The target was the C-lysozyme inhibitor from Paracoccus.

Target sequence: MNTRFCALIALVLSLPATSFAQSEKTEPSLADLTEDKKMQAAFDDMAGEVELPDWVKSKAVTSPGQRVSFDGKEYLAMTGCEQHQCGAHKIAVLYDEQSGTMYGLLTAGDEESGSETLTWLNIGGGPESIDGKTLLFAAVTGSIENHPEDFQYAQ

Starting minibinder sequence: MRYDADNVPEELFERHPGLRALVEDLKKKGLYLVVQDPDSGEELLYVIPNPETGKEPKIEYYR

All structures and binding outcomes below are computed predictions, with no experimental affinity measurements behind them.

The first step, E43T, was predicted to leave binding essentially unchanged. Binder loop residue E43 had only grazed target G126, S129 and K133, and threonine made no lasting contact, so little appeared to be at stake. The starting design remained the incumbent, the best design so far and the basis for the next step.

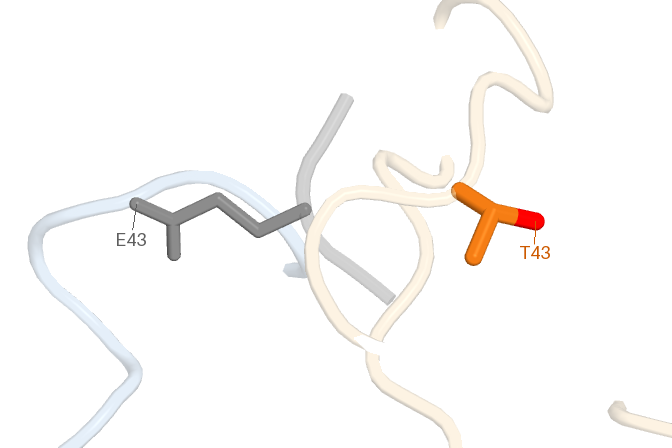
E43T, with the old binder overlaid on the new pose and no target residue near enough to draw; close-ups show old side chains in gray, new ones in orange and target residues in blue. Each close-up shows one of several predicted models, with close polar atoms joined by dashes; the text goes by what most predictions agree on, which may be fewer bonds.

L19I/K58M/E60K was predicted to diminish binding sharply. No reliable complex was obtained, so the new contacts were unknown. Binder K58 and E60, in strand 4, had paired through their backbones with target E116, L118 and W120, and E60 had also hydrogen-bonded to target T119. Reversing its charge may have hurt, but the mutations could not be separated.

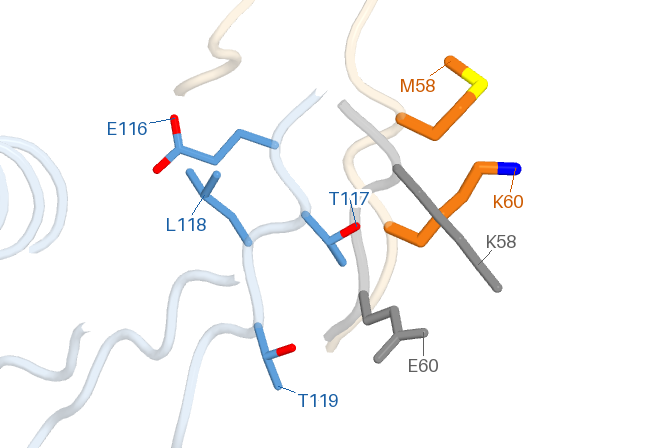
E60K and K58M beside target E116, T117, L118 and T119.

L44R, in binder strand 3, was predicted to diminish binding. The leucine had lightly touched target K133, whereas arginine found no stable partner and the binder shifted. Repulsion between the two positive side chains was a plausible cause.

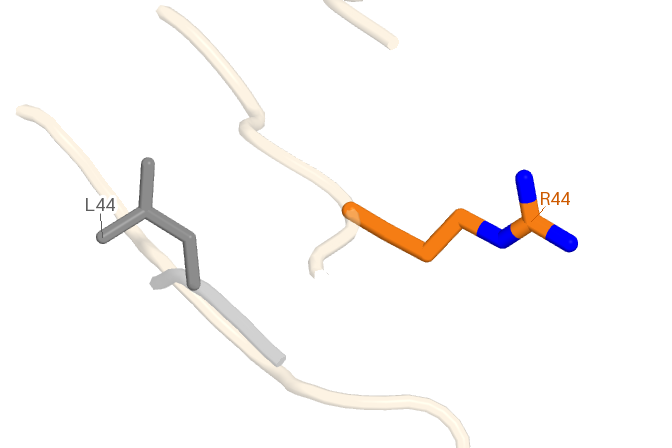
L44R, with the old binder overlaid on the new pose and no target residue near enough to draw.

For L12Q/P38K/Y61L, the prediction was greatly diminished binding, again without a dependable pose. Binder L12 had lain outside the interface, while P38 had rested on target I130 and Y61 on target W120. Loss of the aromatic pairing was one possible explanation among several.

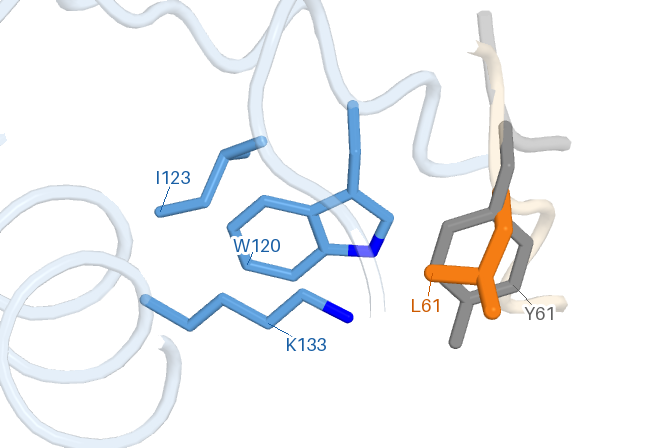
Y61L near target W120, I123 and K133.

D25N/I48L was also predicted to diminish binding. Binder D25, in helix 2, had hydrogen-bonded to target S143 and H147; the neutral asparagine instead lay against target F137 in a shifted pose. Position 48 made no persistent contact with either side chain, so the lost hydrogen bonds were the likelier, though unproven, cause.

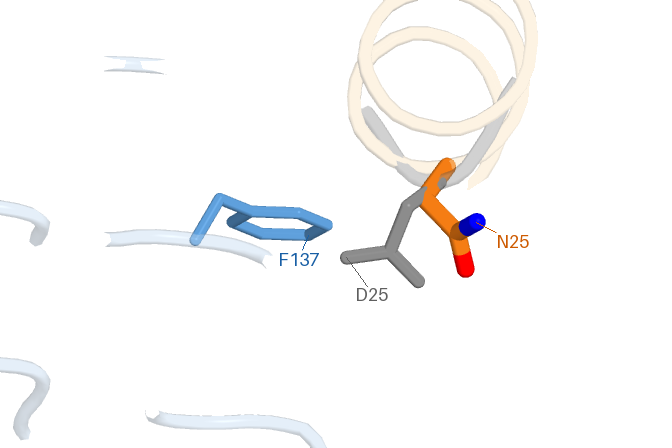
D25N and target F137, with the old binder overlaid on the new pose.

V47W/E56W/K58N had no appreciable effect on predicted binding and was not kept. Binder W47 only brushed target L118 and F137, and W56 stayed out of contact. N58 preserved the backbone hydrogen bonds to target E116 and L118, which need no particular side chain.

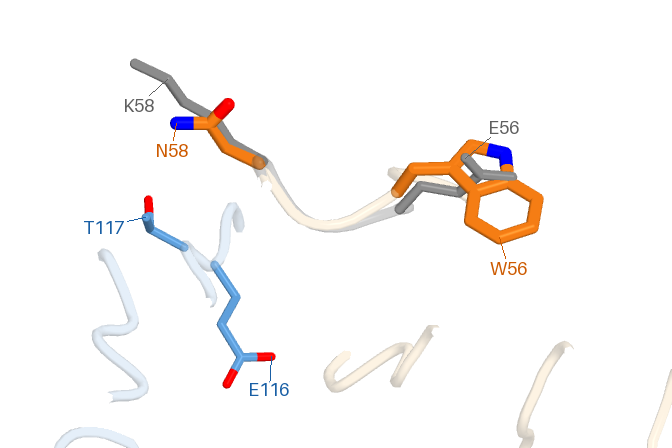
K58N and E56W with target E116 and T117.

L19Y was predicted to diminish binding, and its pose was too uncertain to interpret. The binder's helix 2 leucine had been in slight contact with target T134 and Y153. A bulky, polar ring may have fitted poorly there.

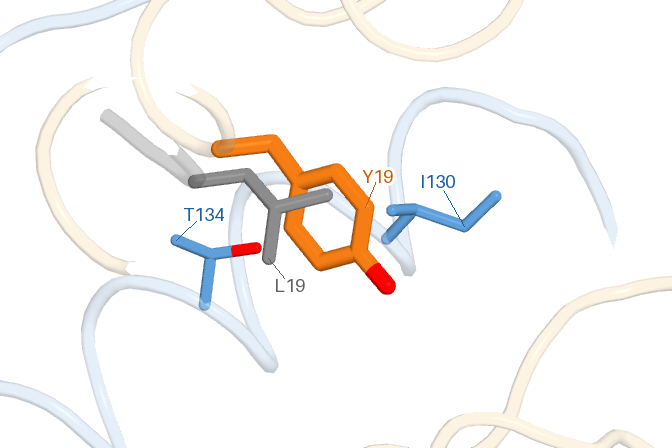
L19Y beside target I130 and T134.

G18L was predicted to boost binding, and the variant became the incumbent. Binder G18 had offered only a backbone hydrogen bond to target Y153, whereas leucine nestled against target D131, L135 and F151. Covering this largely hydrophobic patch apparently outweighed the loss of that bond and of the contact between binder P17 and target Y153. Leucine also suits a helix better than glycine does.

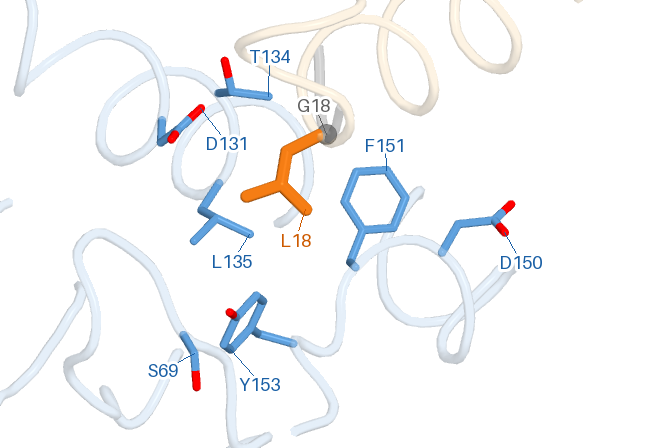
G18L among target residues including D131, L135, F151 and Y153.

Y46L/Y62H was predicted to boost binding further and was carried forward. Binder Y46 had no persistent contact in the incumbent, but L46 reached target F137, as did binder L33. H62 retained the tyrosine's contacts with target V50 and T119 and its backbone bonds to target W120 and N122. Better hydrophobic packing around F137 could explain the gain, although neither mutation was tested alone.

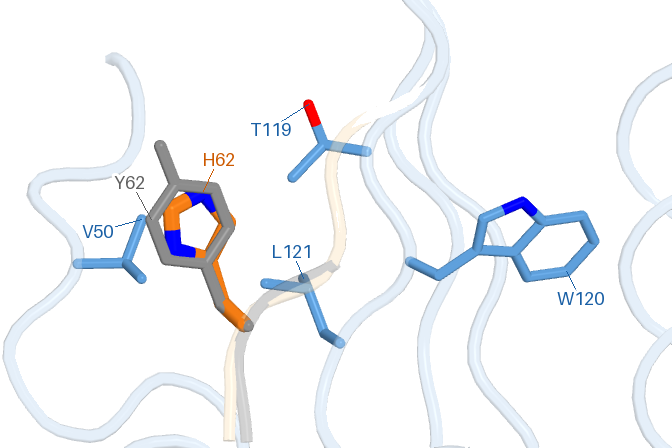
Y62H with target V50, T119, W120 and L121.

Predicted binding was strongly diminished by L19F/K29I/E43R, which gave no trustworthy pose. Binder L19 had by then settled against target T134 and E43 against target G125, while K29 only skirted the region around target T141. Another ring at position 19, or an arginine near target K133, could have been responsible.

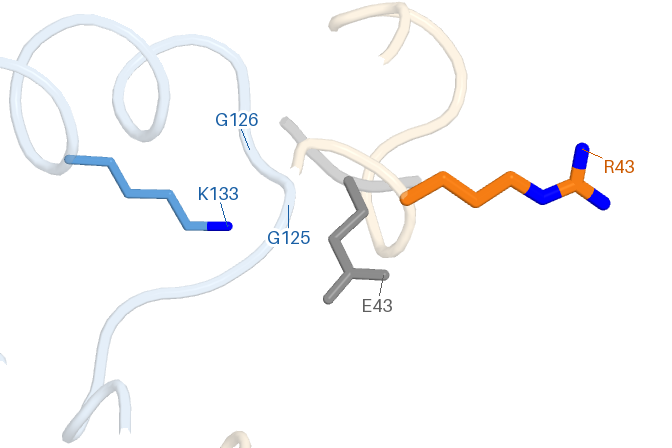
E43R near target G125, G126 and K133.

L45M, in binder strand 3, was predicted to diminish binding. Neither side chain engaged the target, although binder L19 lost its contact with target T134. Any effect was presumably indirect.

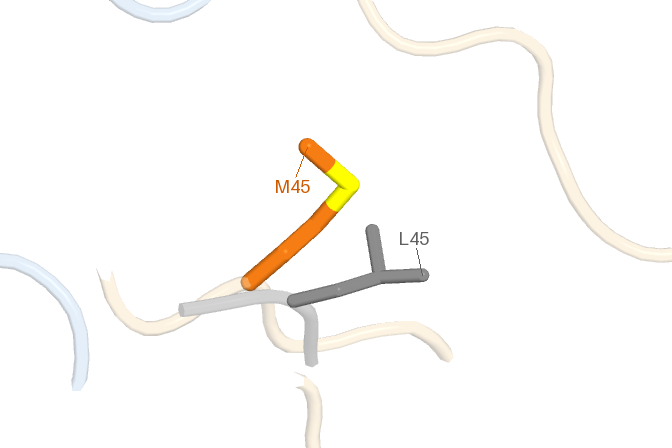
L45M, with no target residue near enough to draw.

V47A, in the same strand, was predicted to boost binding and yielded a new incumbent. Valine had marginally touched target L118 and F137, and alanine only F137. These contacts did not explain the gain.

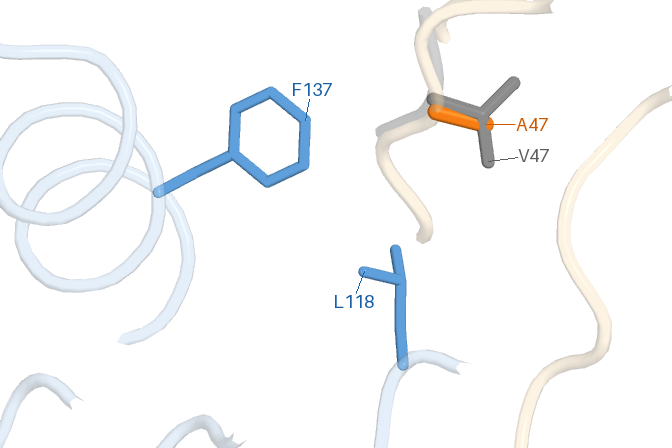
V47A beside target L118 and F137.

A large drop in binding was predicted for D25L/L44S/P57W. Binder L25 lay against target H147 and F151 but could not replace the aspartate's hydrogen bonds. S44 gave up the leucine's packing on target I130 and K133 and its backbone bond to K133, while W57 traded target L118 for S115. The salt bridge between binder E43 and target K133 also disappeared, so several losses may have contributed.

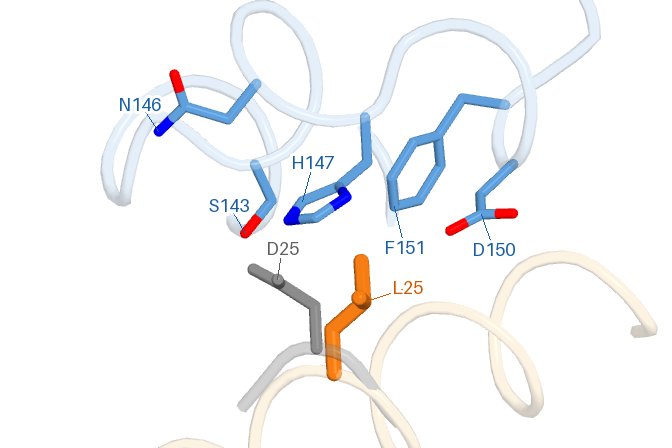
D25L with target S143, N146, H147, D150 and F151.

K28S/E42R/L45M was predicted to boost binding, and all three mutations entered the incumbent. Binder positions 28 and 45 remained out of contact, R42 kept the backbone hydrogen bond to target S129, and binder L31 gained contact with target F137. The source of the benefit was unclear, particularly since L45M alone had been unfavorable in an earlier background.

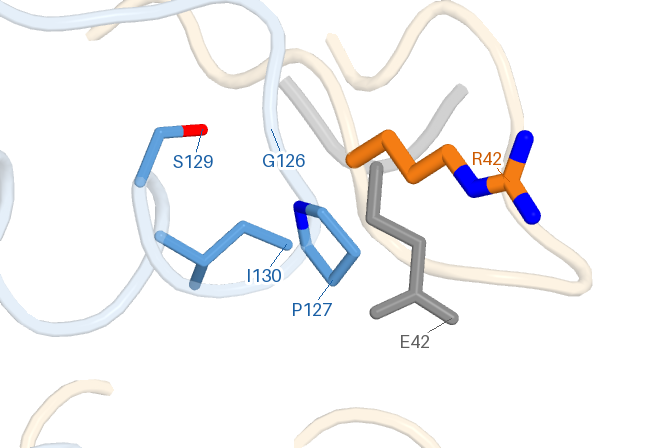
E42R beside target G126, P127, S129 and I130.

With E43D, predicted binding held steady, and the incumbent stayed. The shorter binder side chain lost a hydrogen bond to the backbone of target G125 but kept the salt bridge to target K133, suggesting that the former was dispensable.

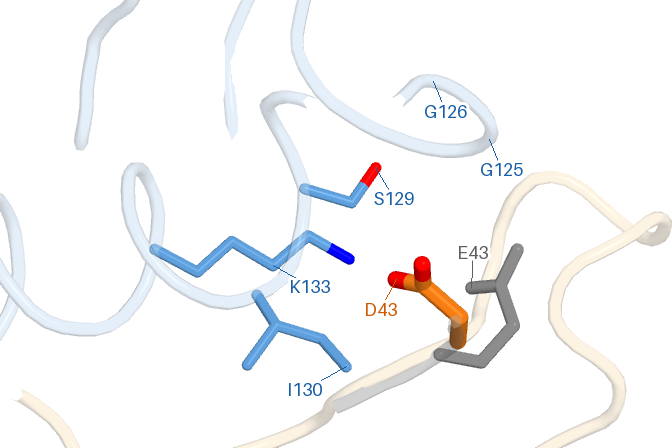
E43D with target residues including G125, S129 and K133.

K58N on its own likewise left predicted binding about level and was not adopted. As before, the binder's asparagine maintained the backbone pairing with target E116 and L118 and the contact with T117.

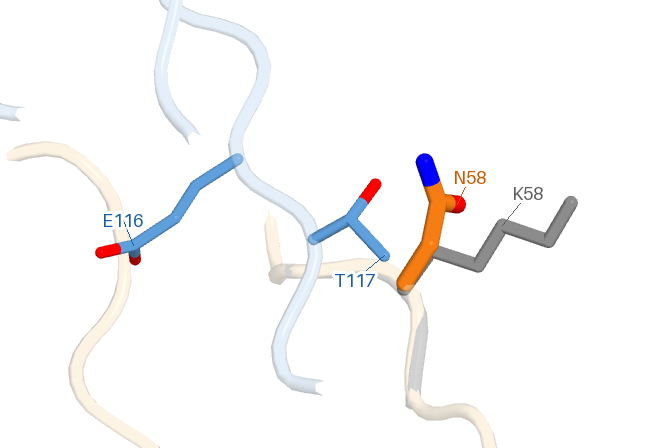
K58N beside target E116 and T117.

A47V/H62Y, which restored two starting residues, was predicted to diminish binding markedly. Binder V47 still only grazed target F137, and Y62 added contacts with target T119 and L121. However, binder L26 and L31 left target F137, and R42 lost its bond to target S129. The larger side chains may have disturbed the seating of the binder as a whole.

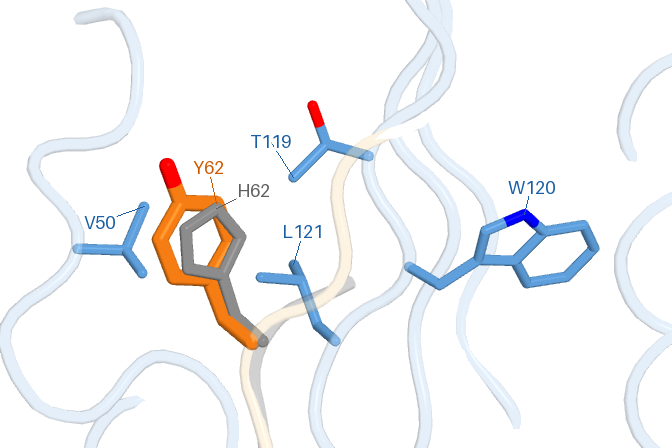
H62Y with target V50, T119, W120 and L121.

N50Y was predicted to diminish binding severely. The binder's loop asparagine had hydrogen-bonded to the backbone of target G114, whereas tyrosine lay across target G114, S115 and E116. Despite new contacts from binder Y61 and H62, the same L26, L31 and R42 contacts were lost, suggesting that this loop needed a compact polar residue.

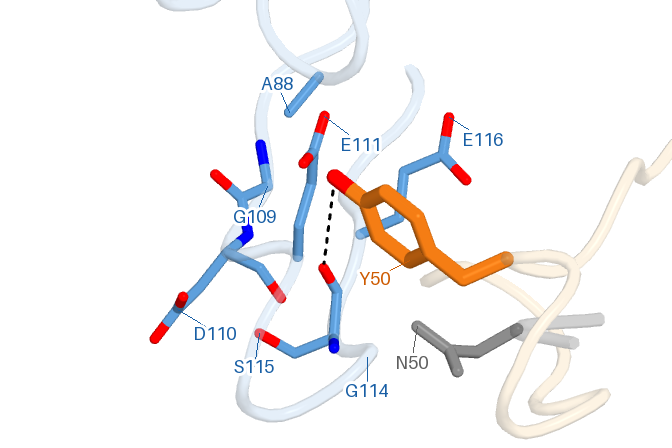
N50Y among target residues including G114, S115 and E116.

K55H/K58Y/E60Y greatly diminished predicted binding. Binder H55 lost the lysine's hydrogen bond to the backbone of target S113. In a displaced pose, Y58 met target G114 and Y60 met target E116 and L118, and neither retained its backbone pairing. Strand 4 appeared to have slipped along the target, though no single mutation could be blamed.

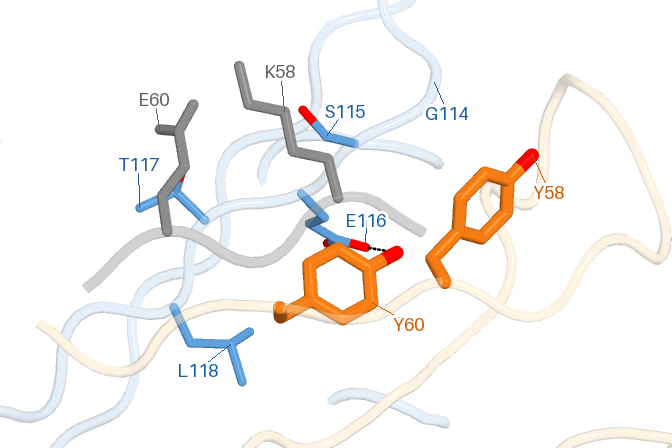
E60Y and K58Y with target G114 through L118, the old binder overlaid on the new pose.

The best design overall carried G18L/K28S/E42R/L45M/Y46L/V47A/Y62H. It was predicted to bind far better than the starting design, with a confidently modelled interface.

Final sequence: MRYDADNVPEELFERHPLLRALVEDLKSKGLYLVVQDPDSGRELMLAIPNPETGKEPKIEYHR

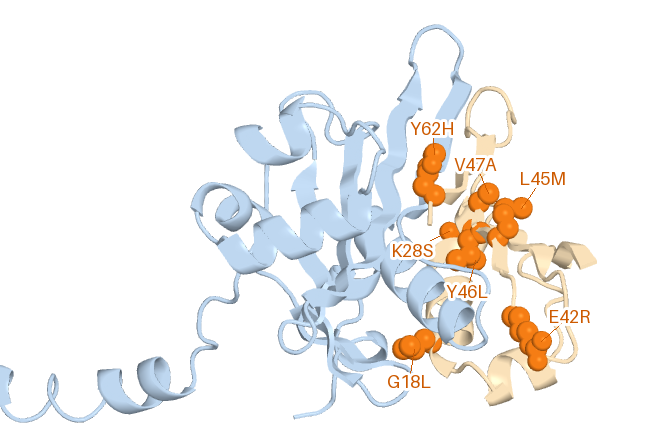
The whole final complex, with the target in pale blue, the binder in pale orange and side chains that differ from the start as orange spheres.

Overall, the predictions favored a binder that paired with the target's exposed strand and covered the neighboring hydrophobic surface. Binder K58, E60 and H62 supplied backbone bonds to target E116, L118, W120 and N122, with I59 against target L118 and aromatic Y61 against W120. Position 58 accepted lysine or asparagine. Aliphatic side chains suited the hydrophobic surface: binder L18 on target L135 and F151, L19 on T134, L44 on I130 and K133, and L22, L26, L31, L46 and I48 around F137.

Around this core, the predictions favored keeping binder D25 for hydrogen bonds to target S143 and H147, and N50 for the backbone of target G114. Either acidic residue at binder position 43 could pair with target K133. Alanine was preferred to valine at position 47, although a tryptophan had been tolerated in combination. Tyrosine at 19 or 50 and arginine at 44 were individually disfavored, as were combinations that replaced D25 or E60 or broke the strand pairing.